Side-chain replacements in a nanobody against a Brevibacillus DUF2007 protein

The surface that this nanobody covered on its target, a DUF2007 domain-containing protein from Brevibacillus, had three parts: a helix bearing a tryptophan and lysines, a strand with neighboring isoleucines, and a loop rich in glutamate and proline. All structures were computed, and the effect of each replacement was judged from the predicted interface rather than measured.

Target sequence: MEKSLYFVVSWADAKQYSDALKKLGIEHIIETPEEIPSLVPGELAFVFPSLPVRIYAKVRTLFSHNGKRY

Starting nanobody sequence: QVQLQESGGGLVQAGGSLRLSCTTSGFISNIKDKSWFRQAPGEEREFVGAIYAGTGSTDYADSVKGRFTISRDNAKNTFYLQMNSLKTEDTAVYYCAEIQIRYIYSFFSDLKIYWGQGTQVTVSS

Predicted starting complex, target first:
Amino acid sequence: MEKSLYFVVSWADAKQYSDALKKLGIEHIIETPEEIPSLVPGELAFVFPSLPVRIYAKVRTLFSHNGKRY
Amino acid sequence: QVQLQESGGGLVQAGGSLRLSCTTSGFISNIKDKSWFRQAPGEEREFVGAIYAGTGSTDYADSVKGRFTISRDNAKNTFYLQMNSLKTEDTAVYYCAEIQIRYIYSFFSDLKIYWGQGTQVTVSS
Repeated sequence: MEKSLYFVVSWADAKQYSDALKKLGIEHIIETPEEIPSLVPGELAFVFPSLPVRIYAKVRTLFSHNGKRY
Repeated sequence: QVQLQESGGGLVQAGGSLRLSCTTSGFISNIKDKSWFRQAPGEEREFVGAIYAGTGSTDYADSVKGRFTISRDNAKNTFYLQMNSLKTEDTAVYYCAEIQIRYIYSFFSDLKIYWGQGTQVTVSS
């Protein structure tokens, strides 16, 4: 999977986002500070390829912010 | 099937030390990232620190840096939180956690998060 953008969440909240993405059928990879050193300790990144506008809108709504460029 | 059990909690005077253990039972299929969280009454669960499986590197919350140390003993399926120079504000229930991230075809992650039941740490002045 190409890596284009990511969204950051706490370990404590990660399950809800993972479950929601599975229900939406949206492909994603989950990464840690080992892969993305700029992450704040205790966070995970939900990583996506370039997304069609319709899919990006759903992802942005789920995370409640714009993602970060990979 | 993964179960985590914390131990080593108790009552300790401010300035003292305590070592928490988290033992994993059940099936262990992957090397996982490991962490400690804590929760004081009326507060949300707070990140304390983590040790990452790949590099063995550690991260800590600013409030505990220099006082707490995470380590692991893979032969015993156990990881630890060494807490030094304890303060009354460190009083909380401490939870250990493990994250299993499994890649299904290089474009899909399966996330599982396992939590222990918690162990009480009380720091008296």

Each trial made one replacement in the current lead, the best design up to that point. The first changed Tyr52 to Phe in the binder's CDR2 loop, where the tyrosine lay against target Pro33 and Glu34. Against the starting design, this was predicted to leave binding unchanged, and it was not kept. Phenylalanine touched the same residues, suggesting that the hydroxyl added little.

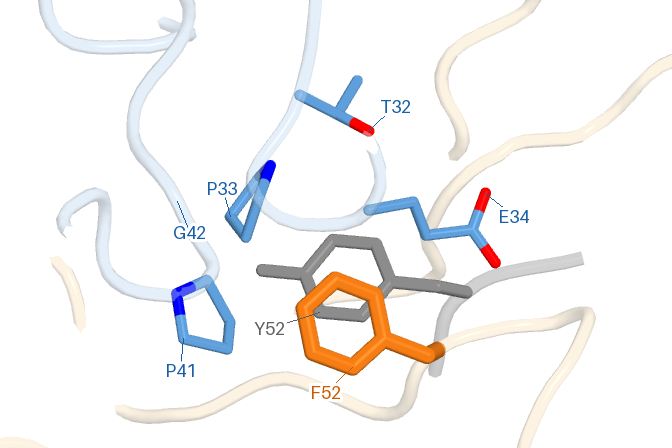
Tyr52 to Phe near target Pro33, Glu34 and Pro41, with the old side chain gray, the new one orange and target residues blue. Dashes in these pictures mark polar contacts in a single prediction; a bond that most other predictions lack is treated as absent in the text.

Also in CDR2, Thr55 to Asn replaced a residue that hydrogen-bonded to target Glu34 through both backbone and side chain. Predicted affinity seemed intact, and the lead stayed as it was. Asparagine retained only the backbone bond, so the side-chain bond was probably dispensable.

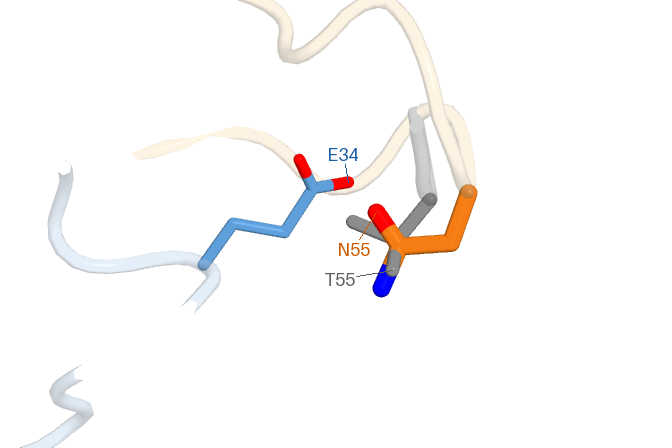
Thr55 to Asn beside target Glu34.

In the binder's CDR3, Ile101 to Pro altered a contact with target Ile30. The variant was expected to bind about as tightly as the current lead and was set aside. Proline touched Ile30 and Thr32 in a shifted pose. Binder Arg102 gained salt bridges to target Glu34 and Glu35 while binder Tyr103 lost its hold on the strand, changes that may have cancelled out.

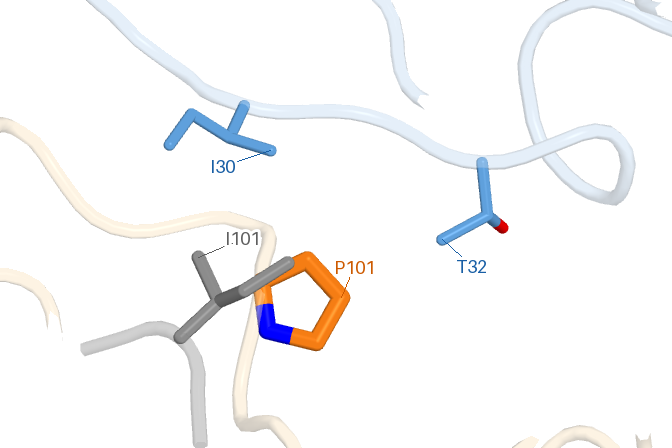
Ile101 to Pro with target Ile30 and Thr32.

Ser109 to Tyr changed a CDR3 residue that paired backbone to backbone with target His28, touched Ile29 and Ile30, and hydrogen-bonded to the Ile30 backbone. It was predicted to make a poorer binder, so serine stayed. The complex could not be modelled with confidence, leaving the new contacts unknown. A bulky ring plausibly could not fit where serine sat so close to the strand.

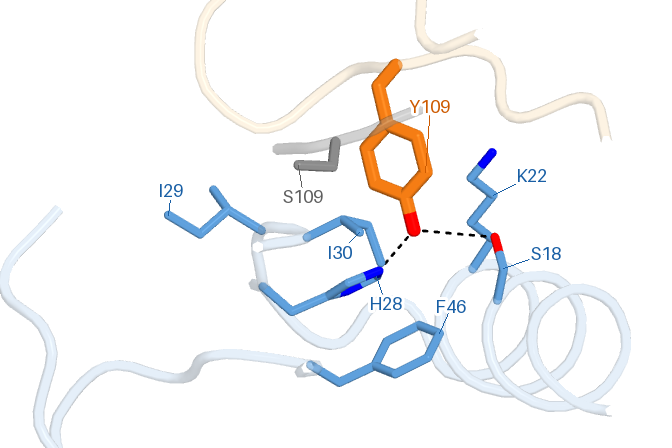
Ser109 to Tyr with target His28, Ile29 and Ile30.

Phe107 to Val removed a CDR3 ring that rested on target Met1 and Glu27. Computed affinity seemed unaffected, and the lead was retained. Valine lost Met1, still touched Glu27 and gained a backbone hydrogen bond with target His28, perhaps an even trade.

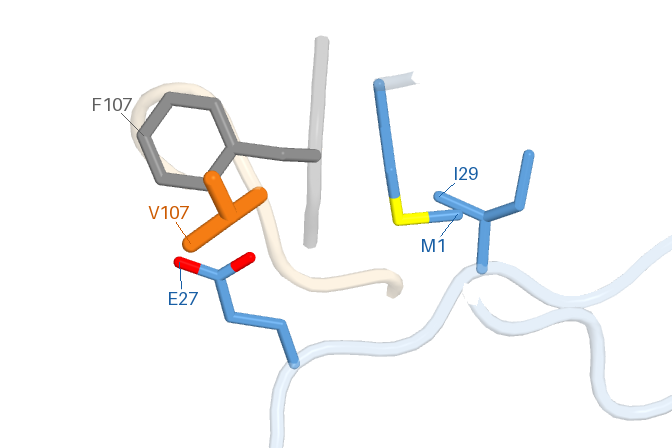
Phe107 to Val near target Met1, Glu27 and Ile29.

Thr55 to Tyr put a large ring in place of the binder threonine bonded to target Glu34. One would expect this variant to bind just as tightly as the current lead, and it was not adopted. Tyrosine kept the backbone bond and leaned on Glu34, which also gained a hydrogen bond from binder Ser57. The position appeared tolerant of size.

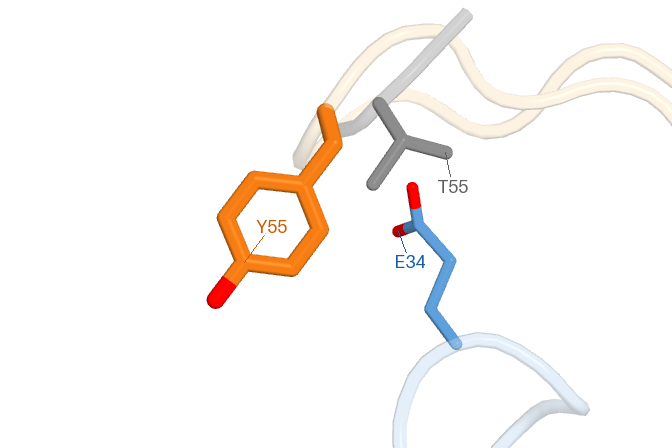
Thr55 to Tyr beside target Glu34.

In CDR1, Ser35 to Met lengthened a side chain that touched target Trp11. Binding was predicted to be unchanged, and serine remained. Methionine also met Trp11, but binder Asp33 lost that contact and binder Ile99 lost target Leu44, so the added bulk may merely have redistributed the packing.

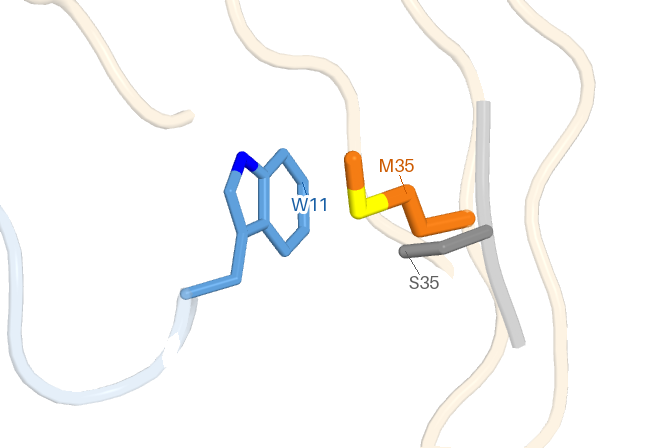
Ser35 to Met with target Trp11.

Phe107 to Arg exchanged the binder's ring beside target Met1 and Glu27 for a positive charge. This seemed to enhance predicted affinity, and the variant became the current lead. Arginine lay along Glu27 and made a backbone hydrogen bond with target His28, although binder Phe108 lost touch with that histidine. Valine had made the same bond without benefit, so attraction to the acidic Glu27 was the likelier explanation.

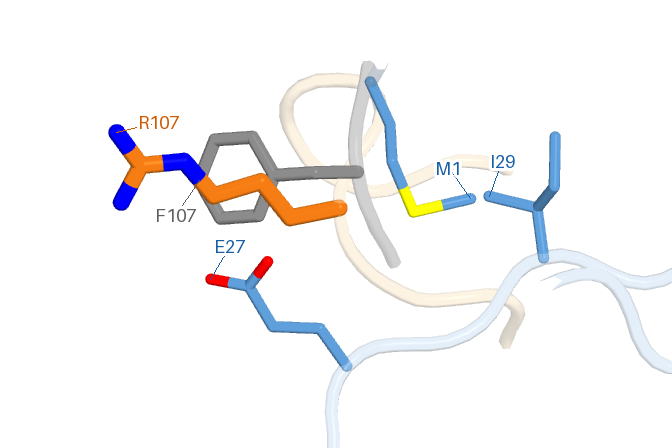
Phe107 to Arg near target Met1, Glu27 and Ile29.

Leu111 to Asp placed an acid where a CDR3 leucine nestled among target Ala14, Ser18 and Ile30. The variant was expected to bind more weakly than the current lead and was dropped. The pose shifted, and aspartate formed a salt bridge with target Lys15 but sat near the like-charged Asp19, while binder Arg107 lost its contacts. The salt bridge apparently could not repay the loss of nonpolar packing between helix and strand.

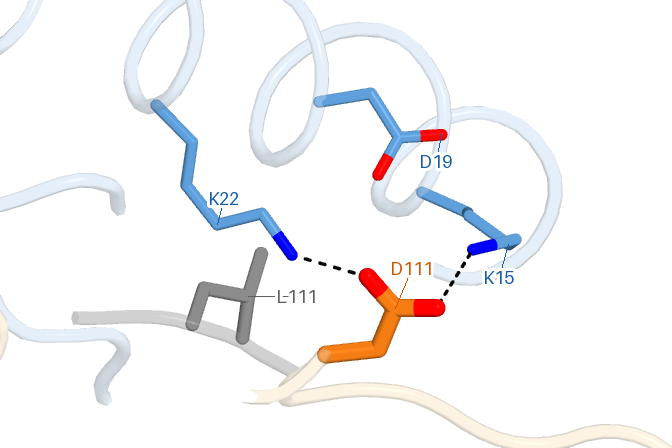
Leu111 to Asp, with the old binder laid onto the new pose, near target Lys15, Asp19 and Lys22.

Thr55 to Ser trimmed a methyl group from a binder residue that now both touched and hydrogen-bonded to target Glu34. Binding was predicted to stay the same, and threonine was retained. Serine preserved the hydrogen bonding but not the packing. Every residue tried here had kept the backbone bond, and side-chain identity seemed to matter little.

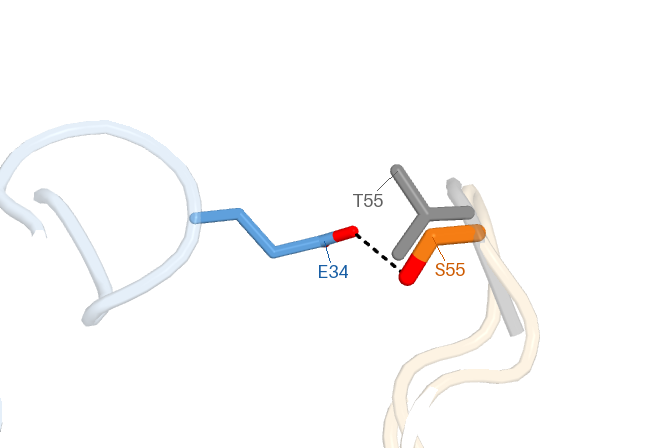
Thr55 to Ser beside target Glu34.

Ile113 to Phe enlarged a CDR3 residue that only grazed target Trp11, Ala14 and Lys15. This seemed to diminish computed affinity and was rejected. No reliable pose emerged, so contacts could not explain the result, though there may have been too little room for a ring beside the helix.

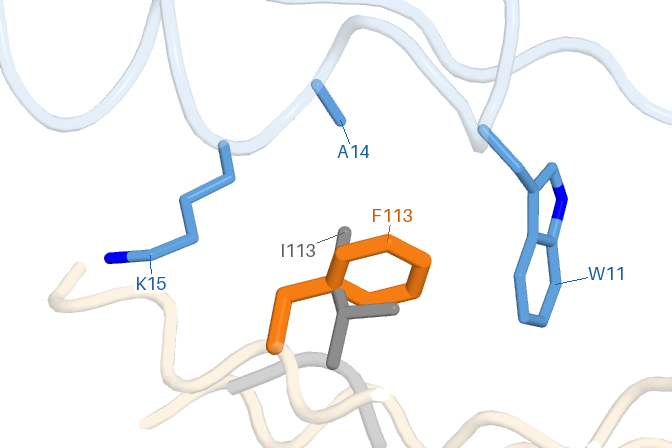
Ile113 to Phe with target Trp11, Ala14 and Lys15.

Tyr103 to Met replaced a CDR3 residue that lay on target Ile29 and hydrogen-bonded to the Ile30 backbone. One would expect equally tight binding from this variant, and the lead did not change. Methionine kept the Ile29 contact without the bond, suggesting that nonpolar contact sufficed here.

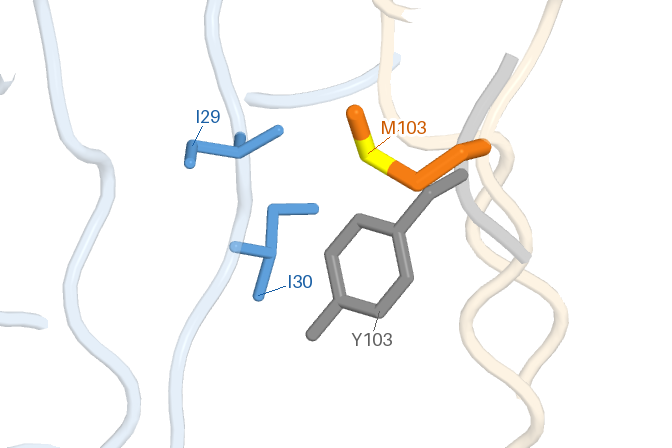
Tyr103 to Met with target Ile29 and Ile30.

In CDR1, Asp33 to Leu removed an acid that touched target Trp11 and sat close to the negative Glu34. It was predicted to make a better binder and was carried forward with Arg107. Leucine contacted target Trp11 and Thr32, although binder Thr55 lost its backbone bond to Glu34. Relief of charge repulsion and a more hydrophobic partner for the tryptophan probably both helped.

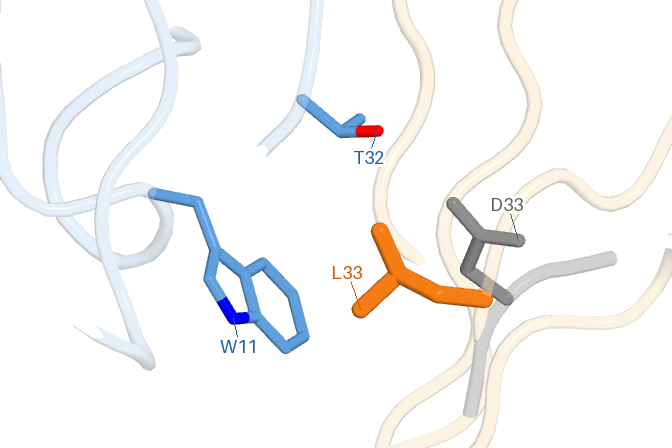
Asp33 to Leu with target Trp11 and Thr32.

Leu33 to Phe then enlarged that same binder side chain against target Trp11 and Thr32. Modelled affinity seemed to fall, so leucine stayed. Phenylalanine kept both partners and binder Phe47 and Ala50 reached Trp11, but binder Tyr52 lost target Pro33. These contacts did not clearly explain the decline, though the rigid ring may have fitted less well.

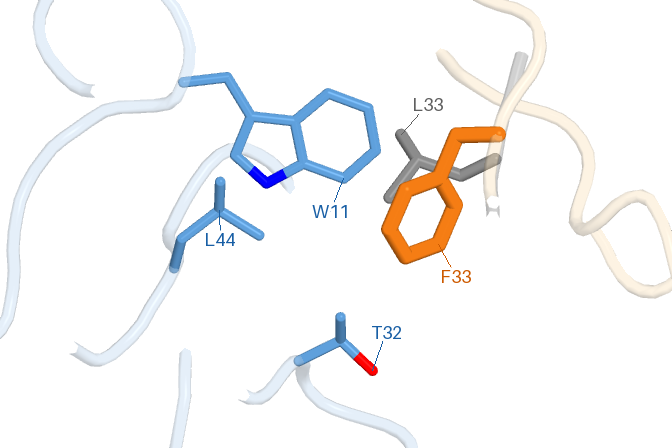
Leu33 to Phe with target Trp11 and Thr32.

Tyr52 to Thr shrank the CDR2 residue lying against target Pro33 and Glu34. The variant was expected to bind about as tightly as the current lead and was not kept. Threonine held those contacts, reached target Pro41 and hydrogen-bonded to Glu34. Nearby packing rearranged and binder Lys32 lost salt bridges to target Glu34 and Glu35, possibly offsetting the gains.

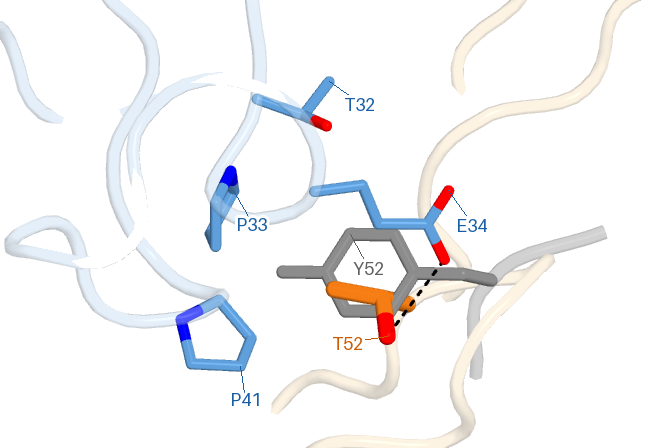
Tyr52 to Thr near target Pro33, Glu34 and Pro41.

Asp59 to Thr neutralized a CDR2 residue touching target Pro41. It was predicted to leave a poorer binder, and aspartate remained. Threonine still touched Pro41, while binder Tyr52 lost target Pro33. The cost may have been indirect, since the contact at position 59 itself offered no explanation.

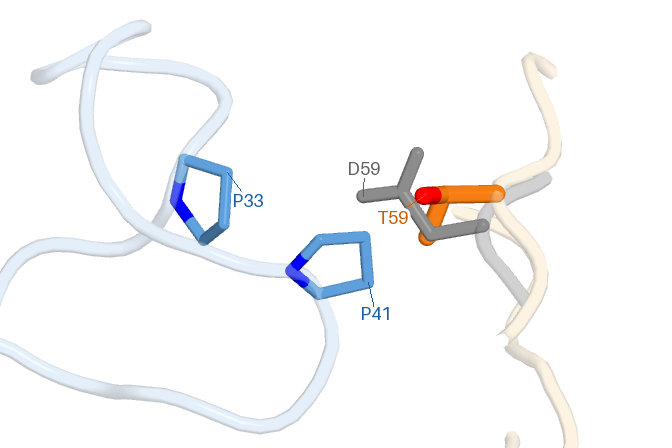
Asp59 to Thr with target Pro33 and Pro41.

Ser57 to Arg lengthened a CDR2 residue that had only brushed target Glu34. This seemed to enhance predicted affinity, and the variant became the current lead. Arginine lay against target Pro33 and hydrogen-bonded to its backbone. Its reach probably supplied contacts that serine could not, and its charge may have suited the acidic loop, although it formed no salt bridge.

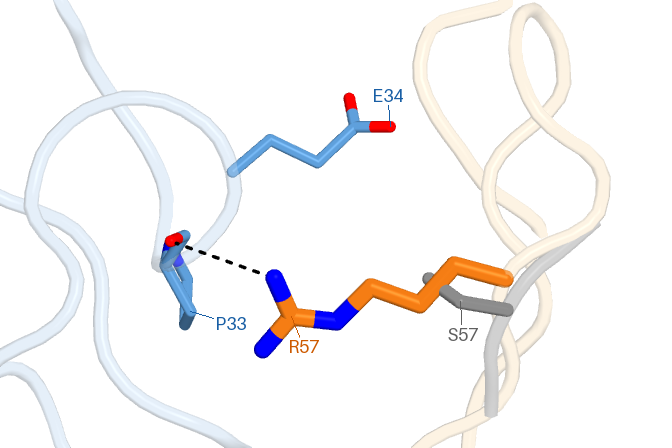
Ser57 to Arg with target Pro33 and Glu34.

The best design overall combined Phe107 to Arg, Asp33 to Leu and Ser57 to Arg. It was predicted to be a far better binder than the start, with moderate confidence in its modelled interface.

Final nanobody sequence: QVQLQESGGGLVQAGGSLRLSCTTSGFISNIKLKSWFRQAPGEEREFVGAIYAGTGRTDYADSVKGRFTISRDNAKNTFYLQMNSLKTEDTAVYYCAEIQIRYIYSRFSDLKIYWGQGTQVTVSS

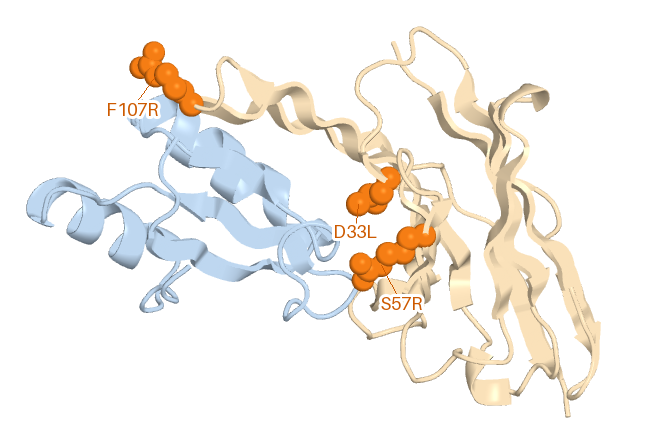
The whole final complex, with the target pale blue, the binder pale orange and the side chains that differ from the start as orange spheres.

On the target's helix, the predictions favored a largely nonpolar surround for Trp11, supplied in the final complex by binder Leu33, Ser35, Phe37, Phe47, Ala50 and Ile99. At position 33, leucine was preferred to both an acid and an aromatic ring. Binder Leu111 bridged helix and strand, next to a salt bridge from Asp110 to target Lys22.

Along the strand, they favored a small serine at binder position 109, backbone pairing with target His28, and nonpolar contact from positions 101 and 103 to the target's isoleucines. Near the target's acidic residues they favored long, positive side chains: in the final complex, binder Arg107 formed a salt bridge with Glu27, Arg57 reached Pro33, and Lys32 paired with Glu34 and Glu35.

Binder positions 35, 52, 55, 101 and 103 tolerated the replacements tried without gaining from them. The choices to avoid, according to the predictions, were aromatic rings at 33, 109 and 113, aspartate at 33 or 111, and threonine in place of Asp59.